Researcher: The target is TusB, a sulfurtransferase complex subunit from Methylococcales, and the binder is an antibody Fv. The site poses a mixed problem: a greasy patch and an arginine lie close to several glutamates, with exposed backbone at the edges. One surface has to offer grease, charge and hydrogen bonds, each in the right place.
Target sequence: MGVLHLVSRSPGESLALAQCLERAGASDAVLLLEGGVYAAIKDSVLAPKLAGSMQCVTIHALAPDLRARGIAAEEVIAGVVLIEYEGFVELSILHNPIISWS
Starting Fv, heavy then light chain: VH: EVKLDETGGGLVQPGRPMKLSCVASGFAFRSYYMNWVRQSPEKGLEWVAQIKTDFYDYETYYSDSVKGRFTISRDDSKSSVYLQMNNLRAEDMGIYYCTSEPYHFDYWGQGTLVTVSA VL: DVVMTQTPLSLPVSLGDQASISCRSSQSVVDENGINQLHWYLQKPGQSPKLLIYKASIRFSGVPDRFSGSGSGTDFTLKISRVEAEDLGVYFCSQSVNNTVTFGGGTKLEIK

The two are predicted to dock like this:
């Protein structure tokens, strides 16, 4: 079982995602939620690092949080997995431990 | 405990329609793209259709061999995906699997056999 | 359309042998993120296909470490370090670049 990494702050506000991506290993999952979903946009400052990490780590973004911020599907980096709340529950069951980055 | 159960296959005459169903359980269905993949002795494995999630407005994609004849759909409240096949041809014969992704086909059903014969 | 060519079509082995299966694509399967969208499946007799390796080299959950994938761009290899009876069946490669999926024709791994 890999680790579930939760990132709730945007790259413009925090180093959380950059630090998370340096530590995440094979079989880990990353979930971008709340303000963290801004990291999933194609023009994000961390877009290249996020894309590079996808070889080993699955990057997810919470669809409700994208909707709340008016982010359309075509704005999202290809390869980011968009999930609903039930998908978040699924990730939390399939991973241990769960680590929040802020 | 992931389960994908395909039904609706059988014998059909060329030119006639058929509708396949797949009921899913044991995973967060609403967050997964769903696909149909078919298998025949002549052509091997062949991707048929994909339907994306609600966030993508249930966008659909089709292989060229079925475009205009087949329609994929889903009902998230029933955890189900469907394939409406119109104007069936002999080359459409095979075992039809429903599968899930993203990125690779993680889960496969057992398949349902479609036989197209006069 | 991306054509996937597998060789050999049939691979007879003895248990304990190393096996090597090749998959070649007619064009690059590298996506916009630089990732090889090349995947391997095993179909055992009477069963549906099961995922073994995705993104060229990553073993799916529960897949033994005697399976390994390698390659990039257009040329890919699946290796089995010591074949066991449970490994027998038909191996397929596939590509998933640009929202299309095509499969190789399969390689049957069977006992000599």
């Amino acid at each position: 079982m890999g680790v579930l990494h939760l990132v709730s702050r945007s790259p413009g506000e925090s180093l959380a995602l950059a630090q998370c991506l340096e530590r995440a290993g094979a079989s880990d999952a990353v979930l971008l939620l709340e303000g963290g979903v801004y990291a999933a946009i194609k023009d994000s400052v961390l877009a290249p690092k996020l894309a590079g990490s996808m070889q080993c780590v699955t990057i997810h973004a919470l669809a409700p949080d994208l909707r709340a911020r008016g982010i359309a599907a075509e704005e999202v980096i290809a390869g980011v997995v968009l999930i609903e709340y039930e998908g978040f529950v699924e990730l939390s069951i399939l991973h241990n431990p769960i680590i929040s980055w802020s | 405990e992931v389960k994908l159960d395909e039904t609706g296959g059988g014998l059909v005459q060329p030119g006639r329609p058929m509708k396949l169903s797949c009921v899913a359980s044991g995973f967060a269905f609403r967050s997964y793209y769903m696909n149909w993949v078919r298998q025949s002795p002549e052509k091997g494995l062949e991707w048929v259709a994909q339907i994306k999630t609600d966030f993508y407005d249930y966008e659909t994609y089709y292989s060229d061999s079925v475009k205009g004849r087949f329609t994929i759909s889903r009902d998230d409240s029933k955890s189900s995906v469907y394939l409406q096949m119109n104007n069936l041809r002999a080359e459409d014969m095979g075992i039809y699997y429903c599968t899930s992704e993203p990125y690779h086909f993680d889960y496969w059903g057992q398949g349902t056999l479609v036989t197209v014969s006069a | 359309d991306v054509v996937m060519t597998q060789t050999p079509l049939s691979l007879p082995v003895s248990l304990g042998d190393q096996a090597s299966i090749s998959c070649r694509s007619s064009q690059s399967v590298v996506d916009e993120n630089g990732i090889n969208q090349l995947h391997w499946y095993l179909q055992k007799p009477g069963q549906s296909p099961k995922l073994l390796i995705y993104k060229a080299s990553i073993r799916f959950s529960g897949v033994p470490d005697r399976f390994s994938g390698s390659g990039s761009g257009t040329d890919f290899t699946l290796k089995i370090s010591r074949v066991e009876a449970e490994d027998l069946g038909v191996y397929f490669c596939s590509q998933s670049v640009n929202n299309t999926v095509t499969f190789g024709g399969g390689t049957k791994l069977e006992i000599k």

Modeller: Numbering runs sequentially along each chain. H: and L: mark the binder's chains; residues without a prefix belong to the target. Structures and binding outcomes here are all computed, none measured. The starting design is the first reference, and only a variant with a predicted gain replaces it.

Researcher: What does H:p.Arg30Asn/H:p.Tyr32His/L:p.Asn33Asp do?

Modeller: It is disfavored by the calculation. H:Arg30 forms a salt bridge with Glu86, whereas H:Asn30 only rests against Glu84. H:His32 keeps the hydrogen bond to Glu90 but not the packing. L:Asn33 packs on Ala51 and bonds to the backbone of Ala78; L:Asp33 moves to Met54 and the backbone of Gly79. Losing a positive charge beside Glu86 probably hurts, though the three substitutions can't be separated.

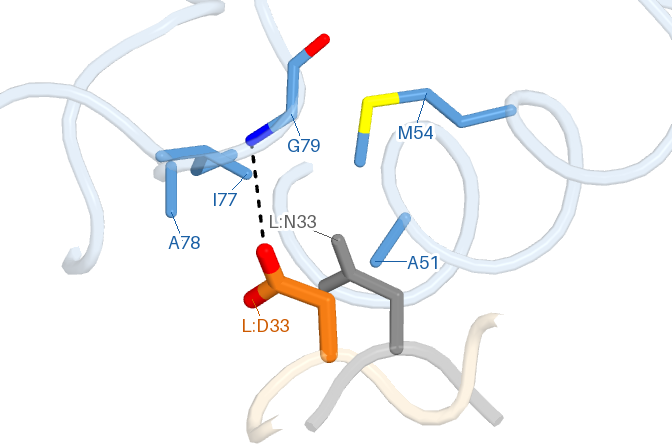
L:p.Asn33Asp, old side chain gray and new one orange, with target residues Ala51, Met54, Ala78 and Gly79 in blue. Dashes in these pictures mark polar contacts in a single prediction; the text follows the consensus of the predictions, so the two can differ.

Researcher: And H:p.Ser31Asp alone, on the same reference?

Modeller: The calculation sees no real difference, so the reference stays. H:Ser31 packs on Ile83 and its side chain bonds to the backbone of Glu84. H:Asp31 keeps both and adds a bond to the backbone of Gly87, but puts a negative charge near Glu84. The new bond and the repulsion may roughly cancel.

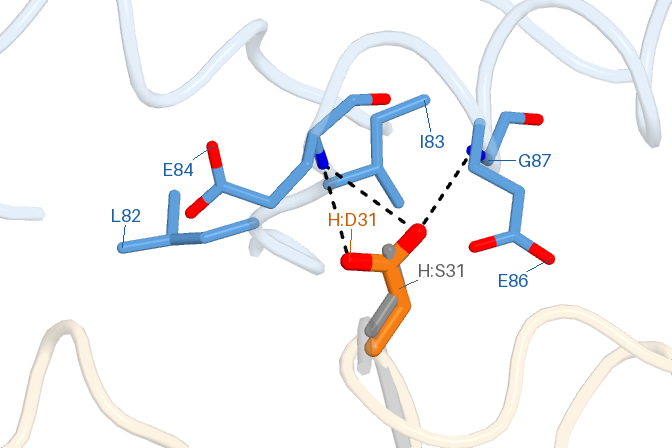
H:p.Ser31Asp beside target residues Ile83, Glu84, Glu86 and Gly87.

Researcher: In the light chain, what about L:p.Ile58Asn?

Modeller: This one is a predicted gain, and the variant becomes the reference. L:Ile58 only grazes Gln55 and Cys56, while the side chain of L:Asn58 hydrogen-bonds to the backbone of Gln55. A polar side chain likely suits this exposed backbone better than a greasy one.

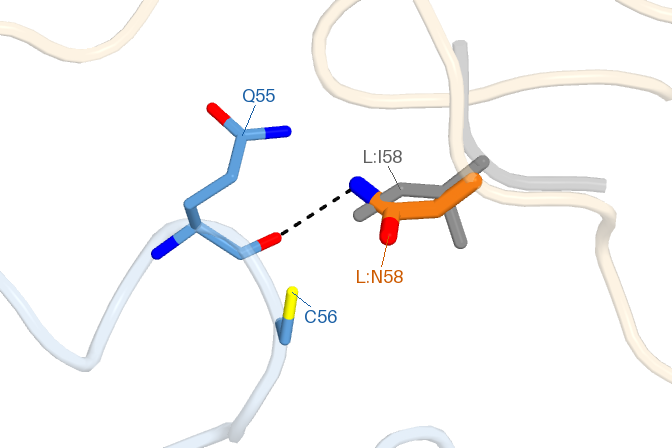
L:p.Ile58Asn beside target residues Gln55 and Cys56.

Researcher: With L:Asn58 in place, how does H:p.Ser31Asp fare?

Modeller: Now it is a large predicted loss. The Fv adopts a different pose, in which H:Asp31 touches Tyr85, still sits near Glu84, and no longer bonds to the backbone there. Repulsion between the acids may contribute, but the contacts don't explain why the same substitution looked neutral before.

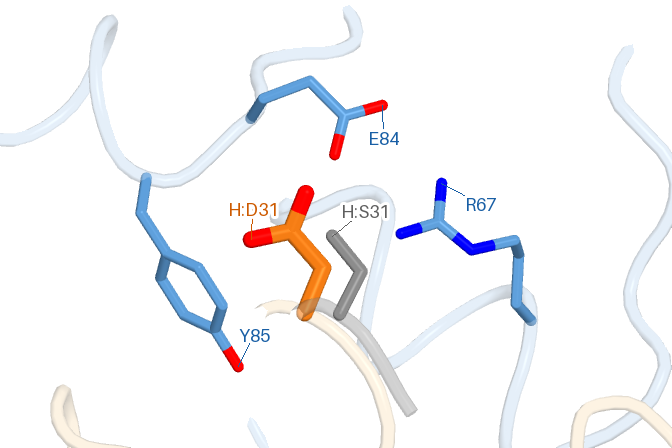
H:p.Ser31Asp, with the old binder laid onto the new pose, near target residues Arg67, Glu84 and Tyr85.

Researcher: What follows from H:p.Tyr32Ser/H:p.Pro102Leu/H:p.Tyr103His?

Modeller: A predicted loss. H:Tyr32 packs on and bonds to Glu90; H:Ser32 has no steady contact. H:Pro102 packs on Val81, which H:Leu102 merely grazes. H:His103 swaps packing on Thr58 for a hydrogen bond, and H:Arg30 gains a backbone bond to Glu86. Serine is probably too small to replace the tyrosine, but the blame can't be assigned to one substitution.

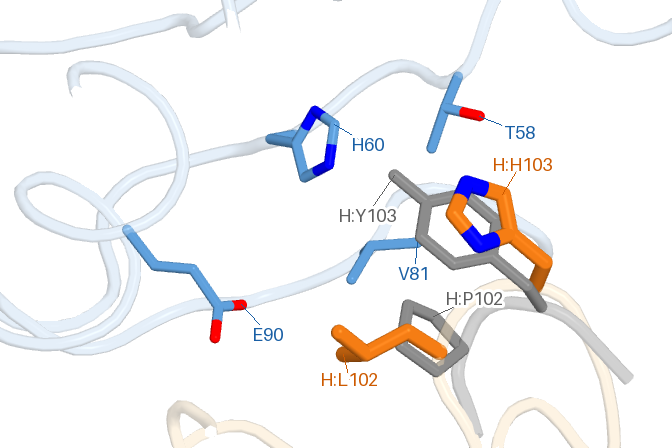
H:p.Tyr103His and H:p.Pro102Leu near target residues Thr58, His60, Val81 and Glu90.

Researcher: And H:p.Tyr32Arg/H:p.Tyr103Pro/L:p.Ile35Val?

Modeller: Strongly disfavored by the calculation. The pose shifts: H:Arg32 bonds to His60 rather than Glu90, and H:Arg30 gives up its salt bridge with Glu86. H:Pro103 scarcely meets Thr58, where H:Tyr103 packed. L:Val35 still packs on Gln55, as L:Ile35 did. Proline lacks tyrosine's aromatic ring, which may weaken the hold on Thr58; the separate effects stay unknown.

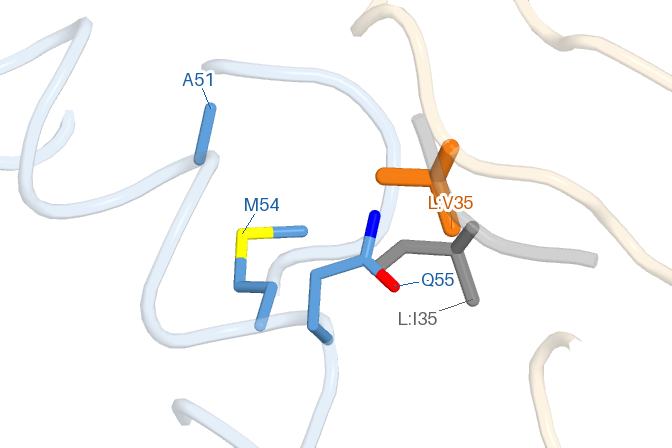
L:p.Ile35Val beside target residues Ala51, Met54 and Gln55.

Researcher: What does H:p.Glu101Leu change?

Modeller: Essentially nothing in predicted binding, so the reference is kept. Neither H:Glu101 nor H:Leu101 has a steady target contact, which fits the flat result. Nearby, H:Pro102 leaves Val81 and H:Phe105 picks up Leu94.

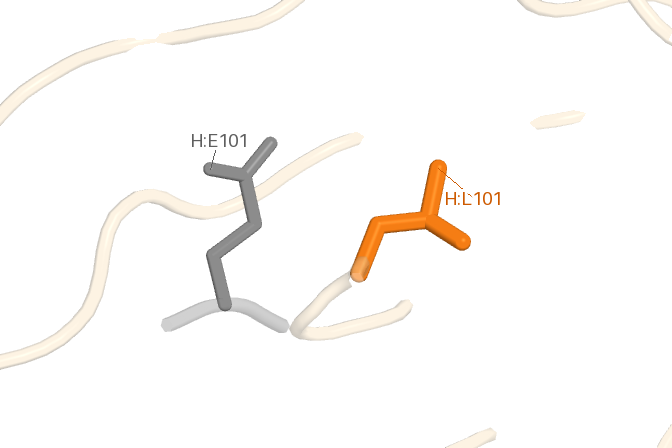
H:p.Glu101Leu, with the old binder laid onto the new pose; no target residue lies close enough to be drawn.

Researcher: Next, H:p.Phe55Asp on its own.

Modeller: A large predicted loss. H:Phe55 packs on Ala63, Leu66, Arg67, Ala72, Ala73 and Leu82. With H:Asp55 the calculation can't settle on how the Fv sits, so no new contacts can be read. A charged side chain is likely a poor match for this greasy patch.

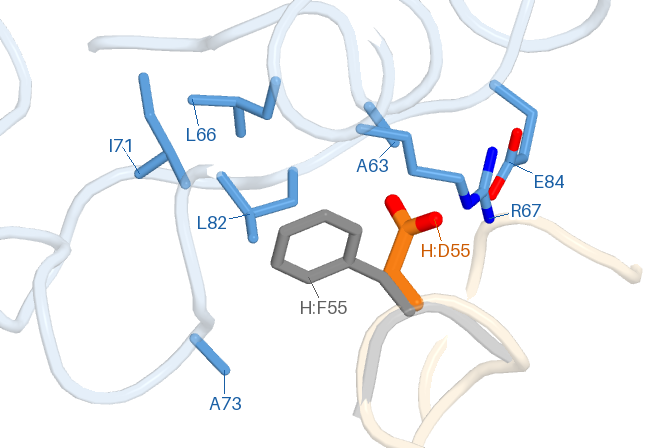
H:p.Phe55Asp, with the variant laid onto the earlier design's pose, near target residues Ala63, Leu66, Arg67, Ala73 and Leu82.

Researcher: Does H:p.Phe55Trp/H:p.Tyr56Ile/L:p.Ser57Gly behave differently?

Modeller: It too is a large predicted loss. H:Trp55 keeps most of the patch, missing only Ala72. H:Ile56 holds Ala73 but not Leu82, and L:Gly57 drops a marginal touch on Gln55. Two salt bridges also vanish, H:Arg30 with Glu86 and H:Asp54 with Arg67. The bulkier tryptophan may disturb its neighbors, but the combination hides which change matters.

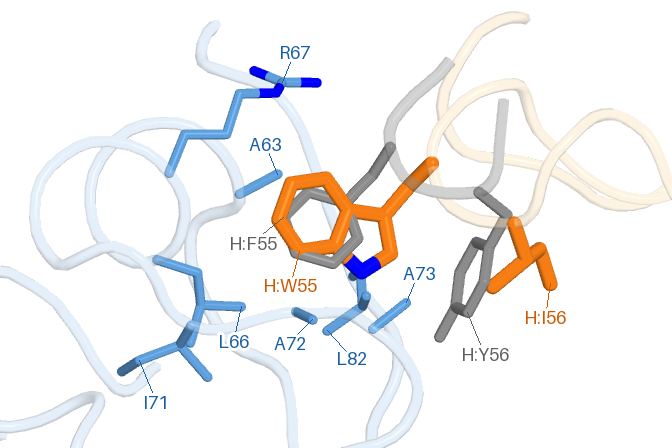
H:p.Phe55Trp and H:p.Tyr56Ile near target residues Ala63, Leu66, Arg67, Ala73 and Leu82.

Researcher: What about H:p.Ser31Thr/H:p.Asp54Trp/H:p.Phe55Val?

Modeller: Heavily disfavored by the calculation. H:Val55 reaches only Leu82 and Glu84, leaving most of the patch. H:Trp54 packs on Glu84 where H:Asp54 paired with Arg67. H:Thr31 trades Ile83 and the Glu84 backbone for Glu86 and Gly87. H:Tyr56 loses Ala73 but bonds to the backbone of Leu82, and L:Lys55 now packs on Gln55. Valine is probably too small to fill phenylalanine's place, though all three substitutions share the loss.

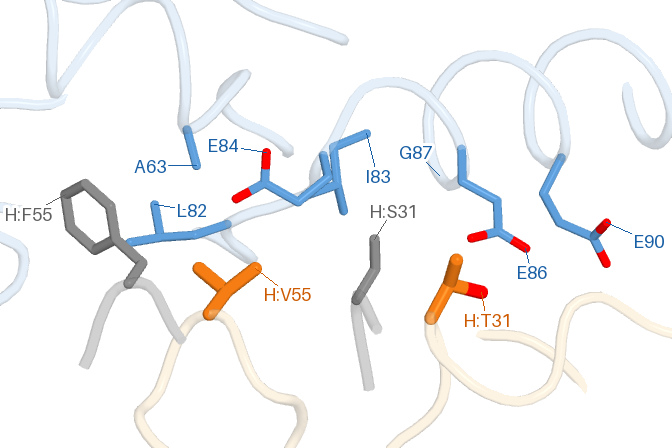
H:p.Phe55Val and H:p.Ser31Thr near target residues Ala63, Leu82, Ile83, Glu84, Glu86 and Gly87.

Researcher: And H:p.Ser31Tyr/H:p.Asp54Phe/H:p.Tyr103Gly?

Modeller: Another large predicted loss, even though H:Tyr31 keeps the old contacts and adds Glu86 and Gly87. H:Phe54 just grazes Glu84, H:Gly103 touches nothing, and H:Ala28 lets go of Glu86 and Glu90. H:Phe55 and L:Lys55 pick up some packing. An uncharged phenylalanine can't pair with Arg67, which may outweigh the gains, but no single substitution is isolated.

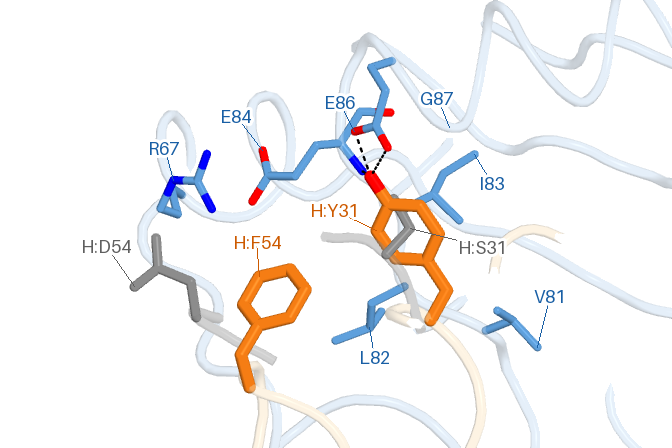
H:p.Ser31Tyr and H:p.Asp54Phe near target residues Arg67, Ile83, Glu84, Glu86 and Gly87.

Researcher: Consider H:p.Tyr32Arg/H:p.Pro102Leu/L:p.Val30Leu.

Modeller: This is a predicted gain, and all three substitutions join L:Asn58 in the reference. H:Arg32 forms a salt bridge with Glu90, replacing tyrosine's packing and hydrogen bond. H:Leu102 still packs on Val81, and L:Leu30, like L:Val30, has no steady contact. H:Arg30 exchanges its salt bridge with Glu86 for a backbone bond. The new charge pairing is a plausible source of the gain, not an isolated one.

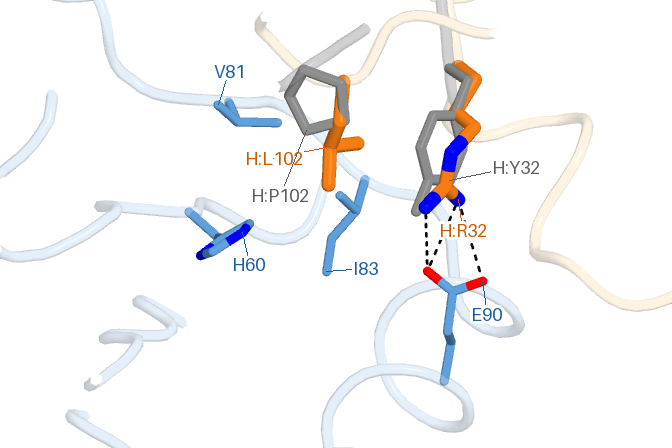
H:p.Pro102Leu and H:p.Tyr32Arg near target residues His60, Val81 and Glu90.

Researcher: On that reference, what does H:p.Ala28Arg/H:p.Ser31Glu/H:p.Asp54Thr do?

Modeller: It is a large predicted loss, with no settled pose to interpret. At stake are H:Ala28's contacts with Glu86 and Glu90, H:Ser31's with Ile83, Glu84 and Glu86, and H:Asp54's salt bridge with Arg67. H:Glu31 would bring negative charge towards target glutamates, a likely but unproven contributor.

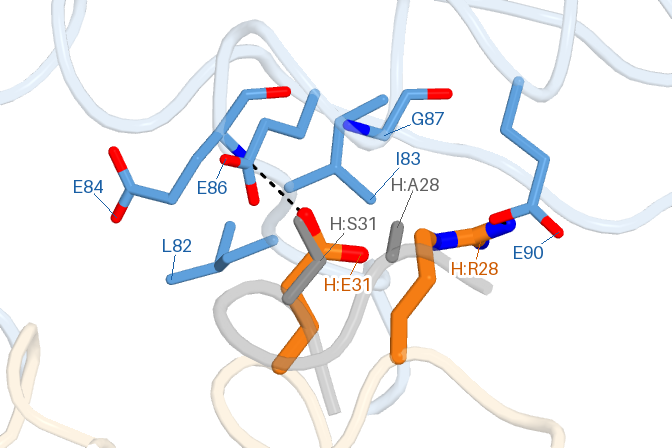
H:p.Ser31Glu and H:p.Ala28Arg near target residues Ile83, Glu84, Glu86 and Glu90.

Researcher: And H:p.Asp54Gln/H:p.Tyr56Trp/L:p.Lys55Gly?

Modeller: Disfavored by the calculation. H:Gln54 keeps a hydrogen bond to Arg67 but not the salt bridge, while H:Trp56 packs on Ala73 and Leu82 just as tyrosine did. L:Gly55 loses the bonds to Met54 and Gln55, and L:Asn58 loses its own to Gln55. H:Arg30 regains its salt bridge with Glu86, evidently not enough. Glycine has no side chain to reach the target, a probable part of the cost.

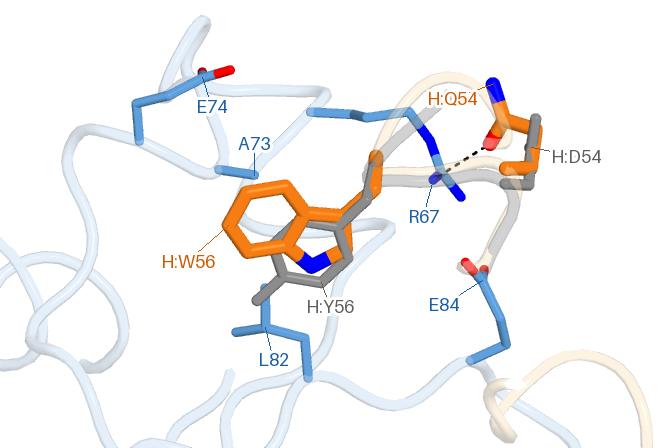
H:p.Tyr56Trp and H:p.Asp54Gln near target residues Arg67, Ala73, Leu82 and Glu84.

Researcher: What of H:p.Phe29Val/H:p.Arg32Lys/H:p.Tyr103Trp?

Modeller: A large predicted loss. The pose shifts, and H:Trp103 leaves Thr58 and Val81, the residues H:Tyr103 packs on. H:Lys32 only skims Glu90, H:Leu102 comes off Val81, and H:Val29 loses a faint touch on Glu86. Lysine keeps arginine's positive charge, so charge alone doesn't explain the result.

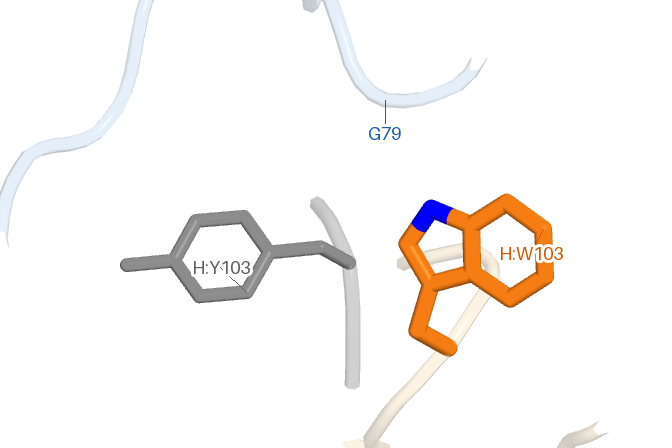
H:p.Tyr103Trp, with the old binder laid onto the new pose, near target residue Gly79.

Researcher: Which design stands as the overall best?

Modeller: The current reference: the starting Fv with L:p.Ile58Asn/H:p.Tyr32Arg/H:p.Pro102Leu/L:p.Val30Leu. It is predicted to bind better than the start; whether it binds at all is unknown.
Final Fv, heavy then light chain: VH: EVKLDETGGGLVQPGRPMKLSCVASGFAFRSRYMNWVRQSPEKGLEWVAQIKTDFYDYETYYSDSVKGRFTISRDDSKSSVYLQMNNLRAEDMGIYYCTSELYHFDYWGQGTLVTVSA VL: DVVMTQTPLSLPVSLGDQASISCRSSQSVLDENGINQLHWYLQKPGQSPKLLIYKASNRFSGVPDRFSGSGSGTDFTLKISRVEAEDLGVYFCSQSVNNTVTFGGGTKLEIK

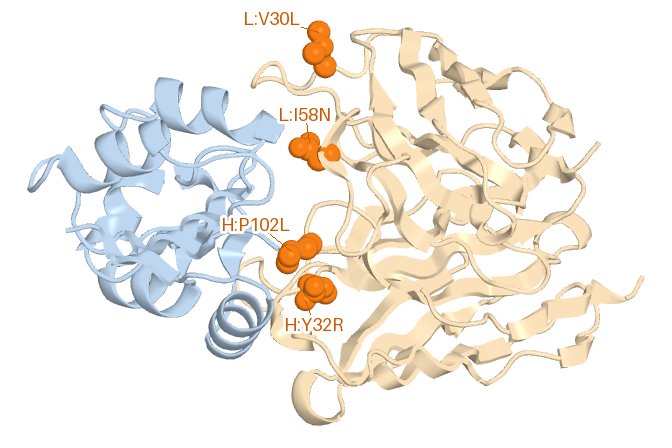
The whole final complex, target pale blue and binder pale orange, with the side chains that differ from the start as orange spheres.

Researcher: So what does this target want from a binder?

Modeller: The predictions favor a large aromatic at H:55 for the patch around Leu66 and Leu82. Phenylalanine is the best choice tried; aspartate alone fails badly, and valine and tryptophan appear only in losing combinations. At H:54 they favor an acid facing Arg67, since every replacement comes with a loss, always in company. H:32 suits arginine opposite Glu90, provided the pose holds.

At H:31, keep the small, neutral serine: added acid near Glu84 ranges from neutral to harmful. Tyrosine at H:103 is worth keeping on Thr58 and Val81, though its replacements were never tested alone. In the light chain, asparagine at L:58 is the clearest single gain, and L:Lys55 seems worth keeping for its bonds to Met54 and Gln55. Avoid charge in the greasy patch and acids beside the glutamates, and don't assume that more contacts mean a better prediction.